Biochemist: An isoleucine sits in a loop of sporulation protein Cse60, just ahead of an acidic helix, and a nanobody is modelled against that site.

The target sequence is: MAIKTKFFLSRRHGLIDIGDLINGFLEENPDIEVIDIKFQSNVSAVADGDVSGTYYNDSALIIYKEVE

The starting nanobody is: QVQLQESGGGLVMTGGSLRLSCAVSGRTSGILLMAWFRQAPGKEREFVSGMKWRDDRTYSADSVKDRFTISRDKTKNTVYLQMNSLKPEDTAVYYCAAITLSGYDPDDLEKSFAYWGQGTQVTVSS

Structure prediction before any mutation:
């Protein structure tokens, strides 16, 4: 009956996307009841010497409970 | 843990075709992506083709995208690489590899390939 959460992070333009991670979790846990999935897209900046870049990240929080 | 076993390699003439198979066994839940890599003697291992497990979307290196096709048989847990119009530069050991949810690293996709087969040799002769 306890509510649980699972958090995932992916790079937006990476080969593995947030949907892949969510589906992988659901396939590994076929007996959970999903209550909600919260999605957020962020920006982060990285600088290393004279090199800088902007990265877009997707994150998801799965809110669920286990049956039984 | 996932276990991968390649088969179907061999000797083939330039212009010929081969189909590689990758048998997937063990704990297959949580597989995110299956891919083929190859490594020729004296060269670094390179990506050939990959398939997302969720939606069967495929990706191939530019050097092979018009000649090689990745596919799977969901009922047999088997991934294939159909290789057509083979050239001598395709000569390599071909590896099947997998990304699983537990091994996924968003900062290093190459390290996320945590499961590898032992490889199958493909030799393309003139």
């Amino acid at each position: 009956m306890a509510i649980k959460t699972k958090f995932f992070l992916s790079r937006r333009h990476g080969l593995i996307d947030i949907g892949d991670l969510i589906n992988g979790f659901l396939e590994e846990n076929p007996d959970i009841e999903v209550i909600d999935i919260k999605f957020q897209s962020n920006v982060s900046a990285v600088a290393d010497g004279d090199v800088s870049g902007t990265y877009y990240n997707d994150s998801a929080l799965i809110i669920y409970k286990e049956v039984e | 843990q996932v276990q991968l076993q390649e088969s179907g390699g061999g000797l083939v003439m330039t212009g010929g075709s081969l189909r590689l198979s990758c048998a997937v066994s063990g704990r297959t839940s949580g597989i995110l992506l299956m891919a083929w890599f190859r490594q020729a003697p004296g060269k670094e291992r390179e990506f050939v083709s990959g398939m997302k497990w969720r939606d069967d979307r495929t990706y191939s290196a530019d050097s092979v995208k018009d000649r090689f096709t990745i596919s799977r048989d969901k009922t047999k847990n088997t991934v294939y690489l159909q290789m057509n119009s083979l050239k001598p530069e395709d000569t390599a050991v071909y590896y099947c590899a997998a990304i699983t949810l537990s091994g996924y690293d968003p900062d290093d996709l190459e390290k996320s390939f945590a499961y590898w087969g032992q490889g199958t040799q493909v030799t393309v002769s003139s």

How do they meet?

Structural biologist: Every structure and binding effect here is computed rather than measured. Numbering runs sequentially along each chain, with no antibody scheme. The binder's Leu32, Leu33, Tyr59, Tyr104 and Leu109 gather around the target's Leu15 and Ile16, while binder Leu101 lies against the helix and Phe8. Binder Lys52 and Arg54 form salt bridges with target Asp17 and Asp20, and binder Asp107 pairs with target Arg11. Each step is compared with the template, the best design so far.

Biochemist: What does L33F in CDR1 do?

Structural biologist: It is predicted to be harmless, with no real gain, so the template stays. Phenylalanine rests on target Leu15 and Ile16 just as leucine does, and its extra bulk apparently adds little.

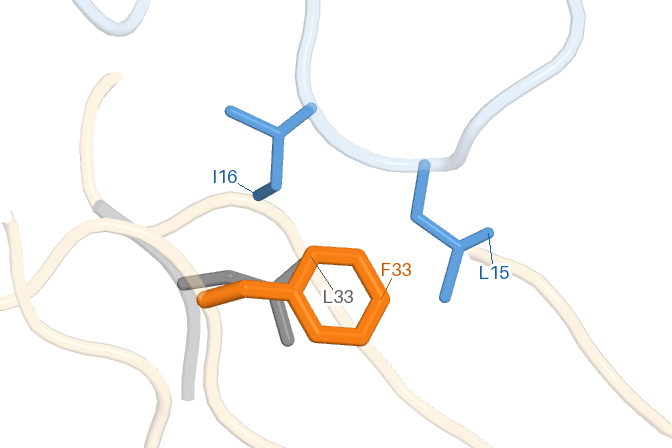
L33F beside target Leu15 and Ile16, with the old side chain gray, the new one orange and target residues blue. Only one of the repeated predictions is pictured each time, with dashes for its possible hydrogen bonds; the text goes by what most predictions agree on, which may be fewer bonds.

Biochemist: How about G30Y in CDR1 together with Y104M in CDR3?

Structural biologist: Computed binding goes down sharply, and the pair is dropped. In the template, Gly30 grazes target Glu28 and Tyr104 covers target Ile16 and Leu21. The variant cannot be placed reliably, so its contacts cannot tell us which change is responsible.

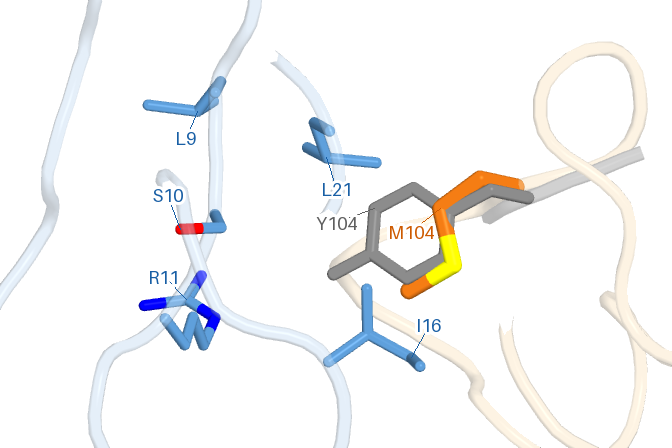
Y104M, one of the paired changes, with target Ile16, Leu21 and Leu9 to Arg11.

Biochemist: And I99N, in CDR3?

Structural biologist: That design is predicted to bind more weakly. Ile99 only brushes target Ile16, and the position of the asparagine variant is uncertain. A polar amide may disturb the hydrophobic surroundings or the loop's shape, but that is an inference. Isoleucine stays.

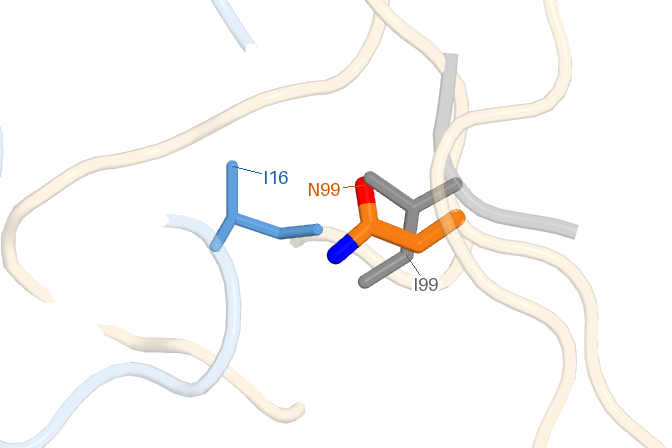
I99N near target Ile16.

Biochemist: What happens with S29E in CDR1?

Structural biologist: Computed binding is essentially unchanged, and serine remains. It scarcely reaches target Glu27 and Glu28, whereas glutamate lies against both. The added contact may be offset by bringing like charges together.

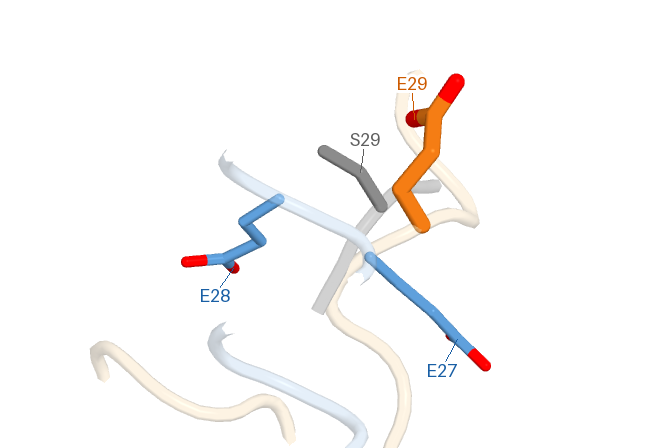
S29E with target Glu27 and Glu28.

Biochemist: And next door, G30N?

Structural biologist: It is predicted to be neutral and is not adopted. Asparagine turns glycine's faint contact with target Glu28 into packing and a backbone hydrogen bond, and binder Arg27 and Ser29 also engage that glutamate. However, binder Leu101 leaves it and binder Arg54 loses its bridge to target Asp17, so gains and losses may cancel.

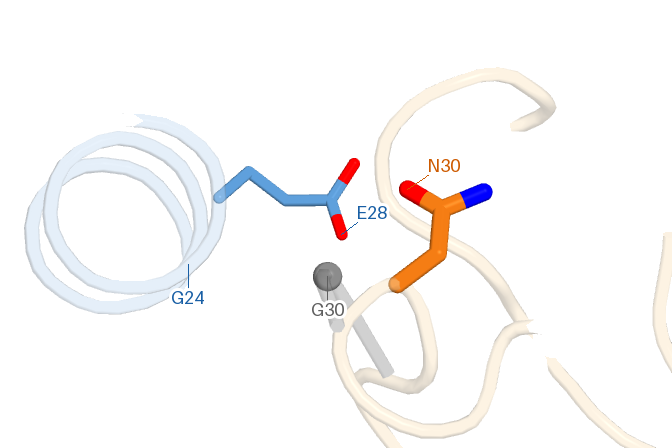
G30N with target Gly24 and Glu28.

Biochemist: What does Y104M do alone?

Structural biologist: It is predicted to destabilize the complex, so tyrosine stays. Methionine still reaches target Ile16 and Leu21, but a flexible chain probably covers them less well than a broad ring. The loss is smaller than with the earlier pair, suggesting that G30Y adds to the damage there.

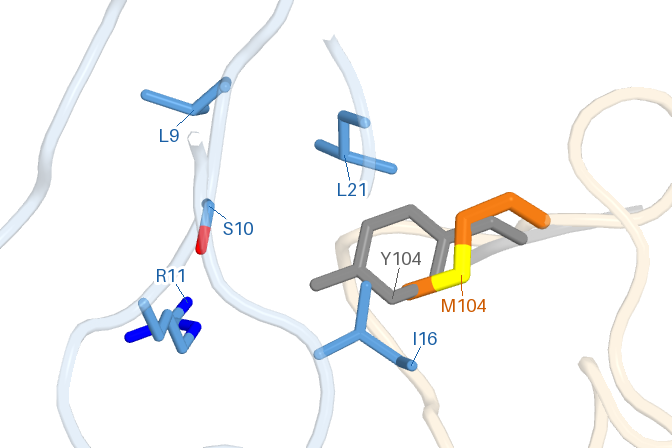
Y104M with target Ile16, Leu21 and the strand from Leu9 to Arg11.

Biochemist: And Y104F?

Structural biologist: Computed binding holds level, leaving the template as it is. Phenylalanine keeps the contacts with target Ile16 and Leu21, which suggests that the ring matters and the hydroxyl is dispensable. Meanwhile, binder Arg54 switches from target Asp17 and Asp20 to Glu27.

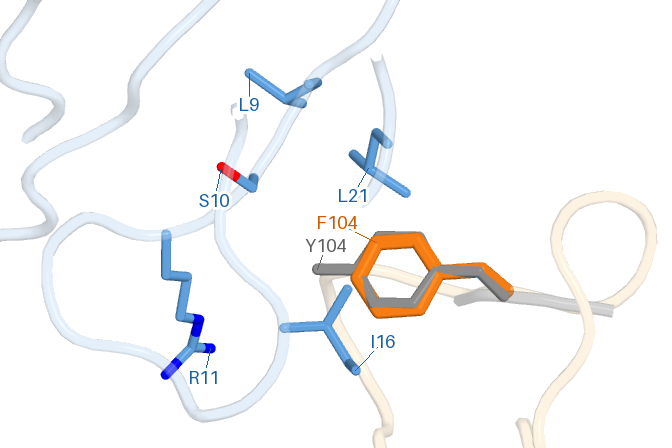
Y104F with target Ile16, Leu21 and Leu9 to Arg11.

Biochemist: In CDR2, what comes of K52M?

Structural biologist: The change is predicted to be harmful and is discarded. Methionine touches target Ile16 and Asp20 but cannot replace lysine's salt bridges to Asp17 and Asp20. Binder Arg57 picks up target Asp20, while binder Arg54 loses Asp17. This acidic patch seems to need lysine's charge as well as its length.

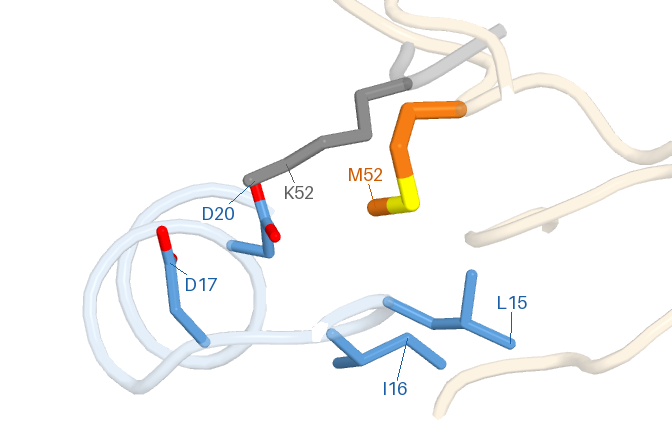
K52M with target Leu15, Ile16, Asp17 and Asp20.

Biochemist: What about L109E in CDR3?

Structural biologist: This design is predicted to bind more tightly and becomes the template. Leucine simply leans on target Leu15. Glutamate lies against Gly14 and Leu15 and hydrogen-bonds to the backbone of Leu15 and Ile16. A carboxylate suits a loop's exposed NH groups, which probably explains the gain. Binder Arg54 again trades the target's aspartates for Glu27, but the same shift brings no benefit with Y104F.

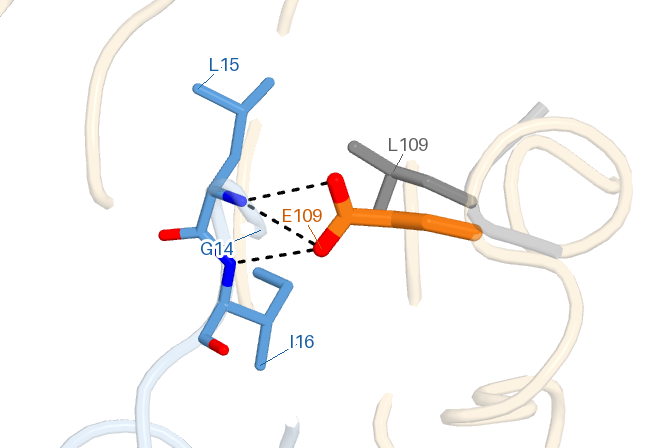
L109E at the target loop of Gly14, Leu15 and Ile16.

Biochemist: With Glu109 in place, how does R54F in CDR2 fare?

Structural biologist: Computed binding goes up, and Phe54 is carried forward. Arginine touches target Asn23 and bridges to Glu27, while phenylalanine lies across Asn23, Gly24 and Glu27. Glycine leaves a flat spot on a helix, which plausibly suits a ring. Binder Arg57 loses a bridge to target Asp17, but binder Ser29 now meets Glu28, and the backbone of binder Gly30 hydrogen-bonds to Glu27.

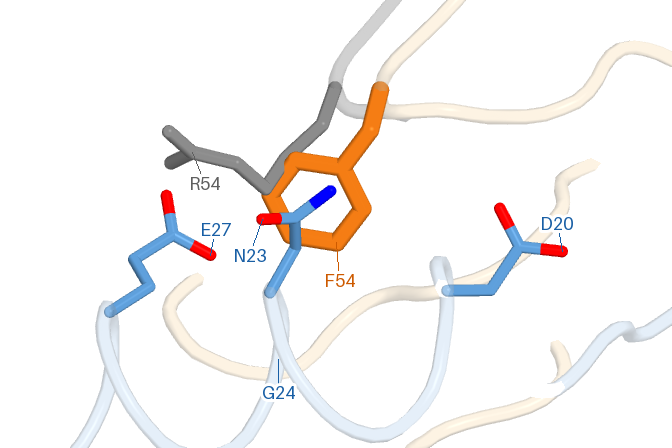
R54F with target Asp20, Asn23, Gly24 and Glu27.

Biochemist: Suppose F54E is combined with D107S in CDR3?

Structural biologist: Together they are predicted to destabilize the complex, and neither is kept. Glu54 replaces the ring's packing with a negative charge near target Glu27, and binder Gly30 loses its hydrogen bond. Ser107 gives up the salt bridge to target Arg11. Either change could be costly, despite new bridges from binder Arg57 to target Asp17 and Asp20.

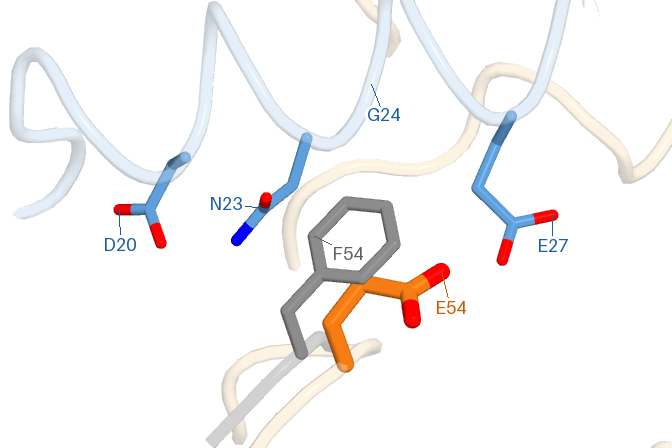
F54E, one of the paired changes, with target Asp20, Asn23, Gly24 and Glu27.

Biochemist: And S29A in CDR1 with W53K in CDR2?

Structural biologist: The pair is predicted to be helpful, and both enter the template. Ala29 sits against target Glu27 and Glu28, as serine does by this stage. Trp53 has no lasting contact with the target, whereas Lys53 forms a salt bridge with Glu27. That bridge is a plausible explanation, but no step separates the two changes.

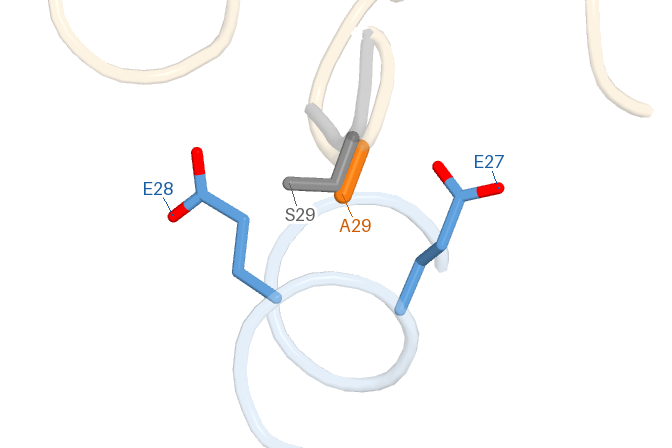
S29A, one of the paired changes, with target Glu27 and Glu28.

Biochemist: What follows from I31V in CDR1 plus F54L?

Structural biologist: The variant is predicted to bind more weakly and is set aside. Either residue at position 31 only skims target Glu27. Leu54 keeps target Asn23 but loses the ring's contacts with Gly24 and Glu27. That lost coverage is a likely cause, though valine may contribute.

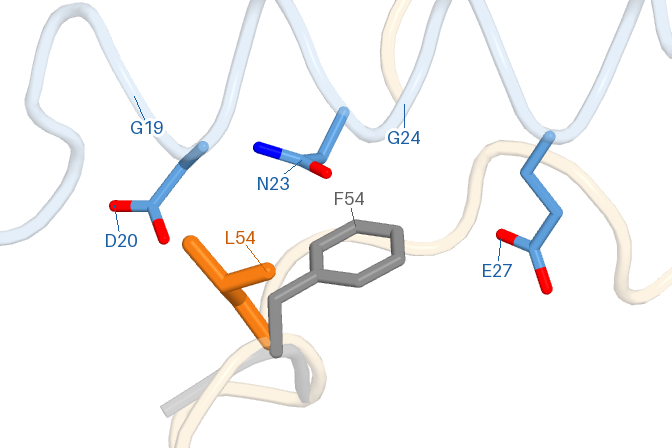
F54L, one of the paired changes, with target Gly19, Asp20, Asn23, Gly24 and Glu27.

Biochemist: How about T28A and L33V, both in CDR1?

Structural biologist: Computed binding goes down, so the template stands. Position 28 hardly reaches target Glu27 before or after. Val33 holds target Ile16 but loses Leu15, and binder Lys52 shifts its packing from target Asp20 to Leu15. Valine may be too short, although its effect is not isolated.

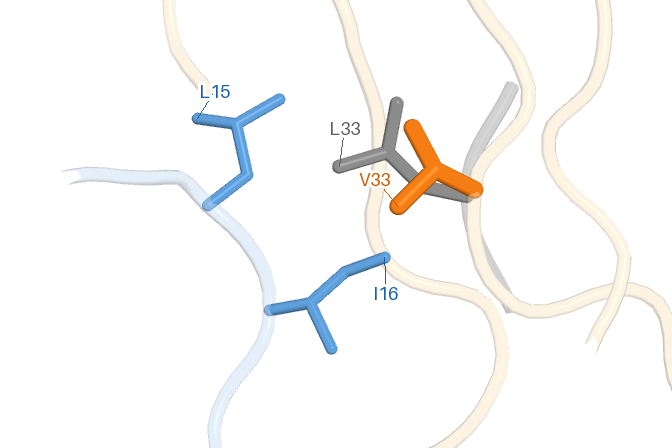
L33V, one of the paired changes, with target Leu15 and Ile16.

Biochemist: What does P106D do in CDR3?

Structural biologist: It is predicted to make little difference, and proline stays. Proline rests on target Leu9. Aspartate instead meets Ser10 and makes both a salt bridge with Arg11 and a hydrogen bond to its backbone. The cost of shedding water and losing proline's rigidity may use up what those bonds offer.

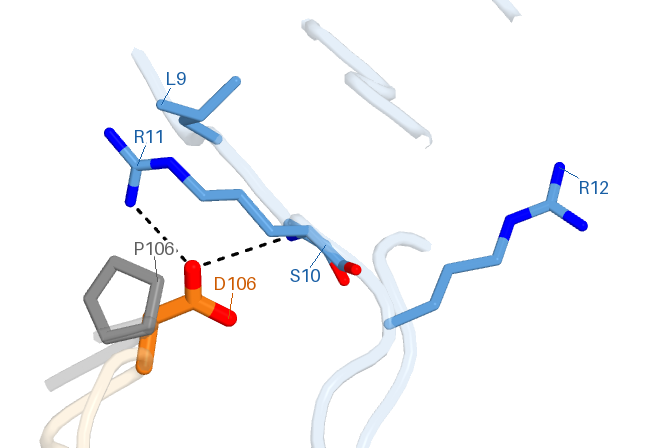
P106D with target Leu9, Ser10, Arg11 and Arg12.

Biochemist: And F54M?

Structural biologist: Methionine is predicted to be harmful, so Phe54 remains. It keeps target Asn23 but turns toward Gly19 and Asp20, leaving Gly24 and Glu27. As a single change, this supports the idea that the ring's fit over that part of the helix matters beyond being hydrophobic.

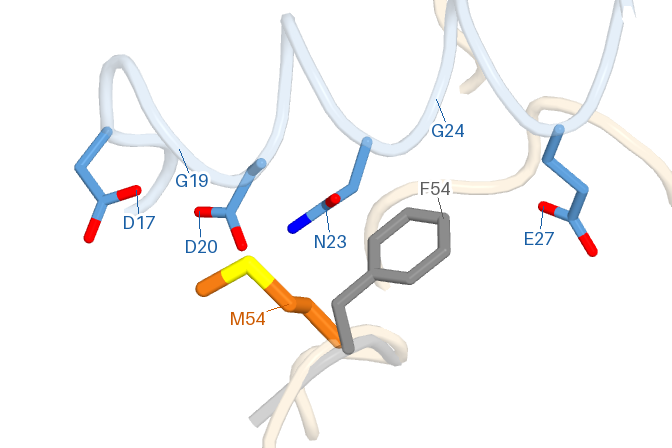
F54M with target Gly19, Asp20, Asn23, Gly24 and Glu27.

Biochemist: What does G30Y do by itself?

Structural biologist: It is predicted to destabilize the complex and is rejected. Tyrosine lies against target Glu28, but glycine's backbone hydrogen bond to Glu27 disappears. Binder Arg27 gains a bridge to Glu28, while binder Leu101 and Lys52 lose packing on Glu28 and Asp20, respectively. The bulky ring may nudge the binder out of place.

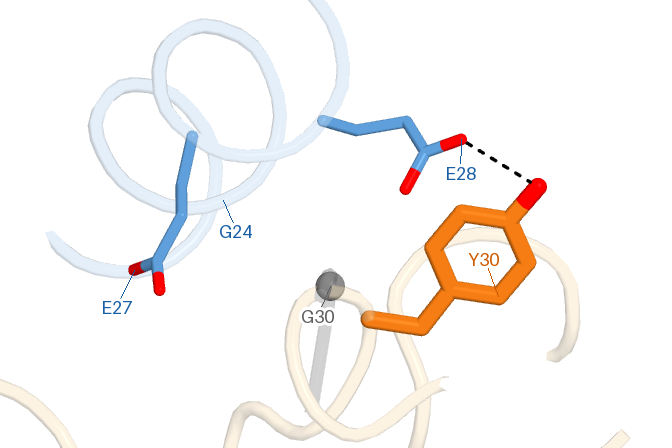
G30Y with target Gly24, Glu27 and Glu28.

Biochemist: And G30N on the current template?

Structural biologist: This time computed binding goes down, and glycine stays. Asparagine again meets target Glu28, but the backbone bond to Glu27 goes, as does binder Ala29's packing on both glutamates. The starting design has neither to lose, which may be why the same change is neutral there.

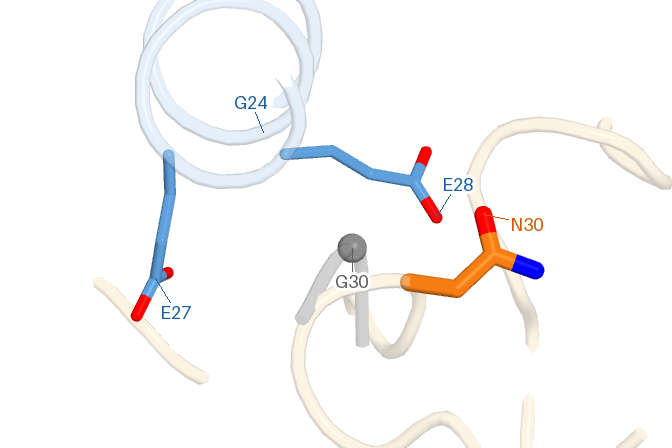
G30N on this template, with target Gly24, Glu27 and Glu28.

Biochemist: What about I31L in CDR1?

Structural biologist: It is predicted to be harmless but no improvement, so it is not kept. Both side chains make only glancing contact with target Glu27, which fits a minor role at the interface.

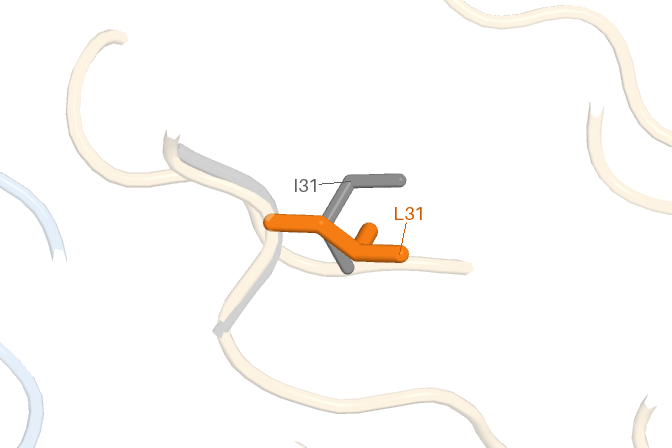
I31L, with no target residue close enough to be drawn.

Biochemist: Which design comes out best overall?

Structural biologist: The one carrying S29A, W53K, R54F and L109E. It is predicted to bind far more tightly than the start, with a confidently modelled interface.

Its sequence is: QVQLQESGGGLVMTGGSLRLSCAVSGRTAGILLMAWFRQAPGKEREFVSGMKKFDDRTYSADSVKDRFTISRDKTKNTVYLQMNSLKPEDTAVYYCAAITLSGYDPDDEEKSFAYWGQGTQVTVSS

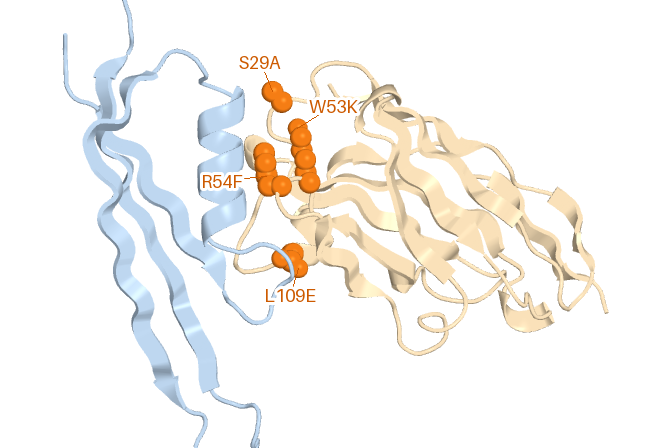
The whole final complex, with the target pale blue, the binder pale orange and the side chains that differ from the start as orange spheres.

Biochemist: So what does this target want from a binder?

Structural biologist: Around the target's Leu15 and Ile16, the predictions favor hydrophobic cover plus a partner for the backbone. On the binder, that means leucine or phenylalanine at 33, isoleucine at 99, an aromatic ring at 104 and glutamate at 109.

Along the helix, they favor binder Lys52 facing target Asp17 and Asp20, binder Phe54 over target Gly24, and binder Gly30 with its backbone bonded to target Glu27. Binder Ala29 and Lys53 are supported as a pair. Binder Leu101 and Asp107 also make contacts, though neither is changed alone.

They argue against removing the charge at 52, replacing the rings at 54 or 104 with flexible chains, putting asparagine at 99, or enlarging 30 once its backbone is engaged. Extra polar contacts that displace existing ones, as at 106, need not improve predicted binding.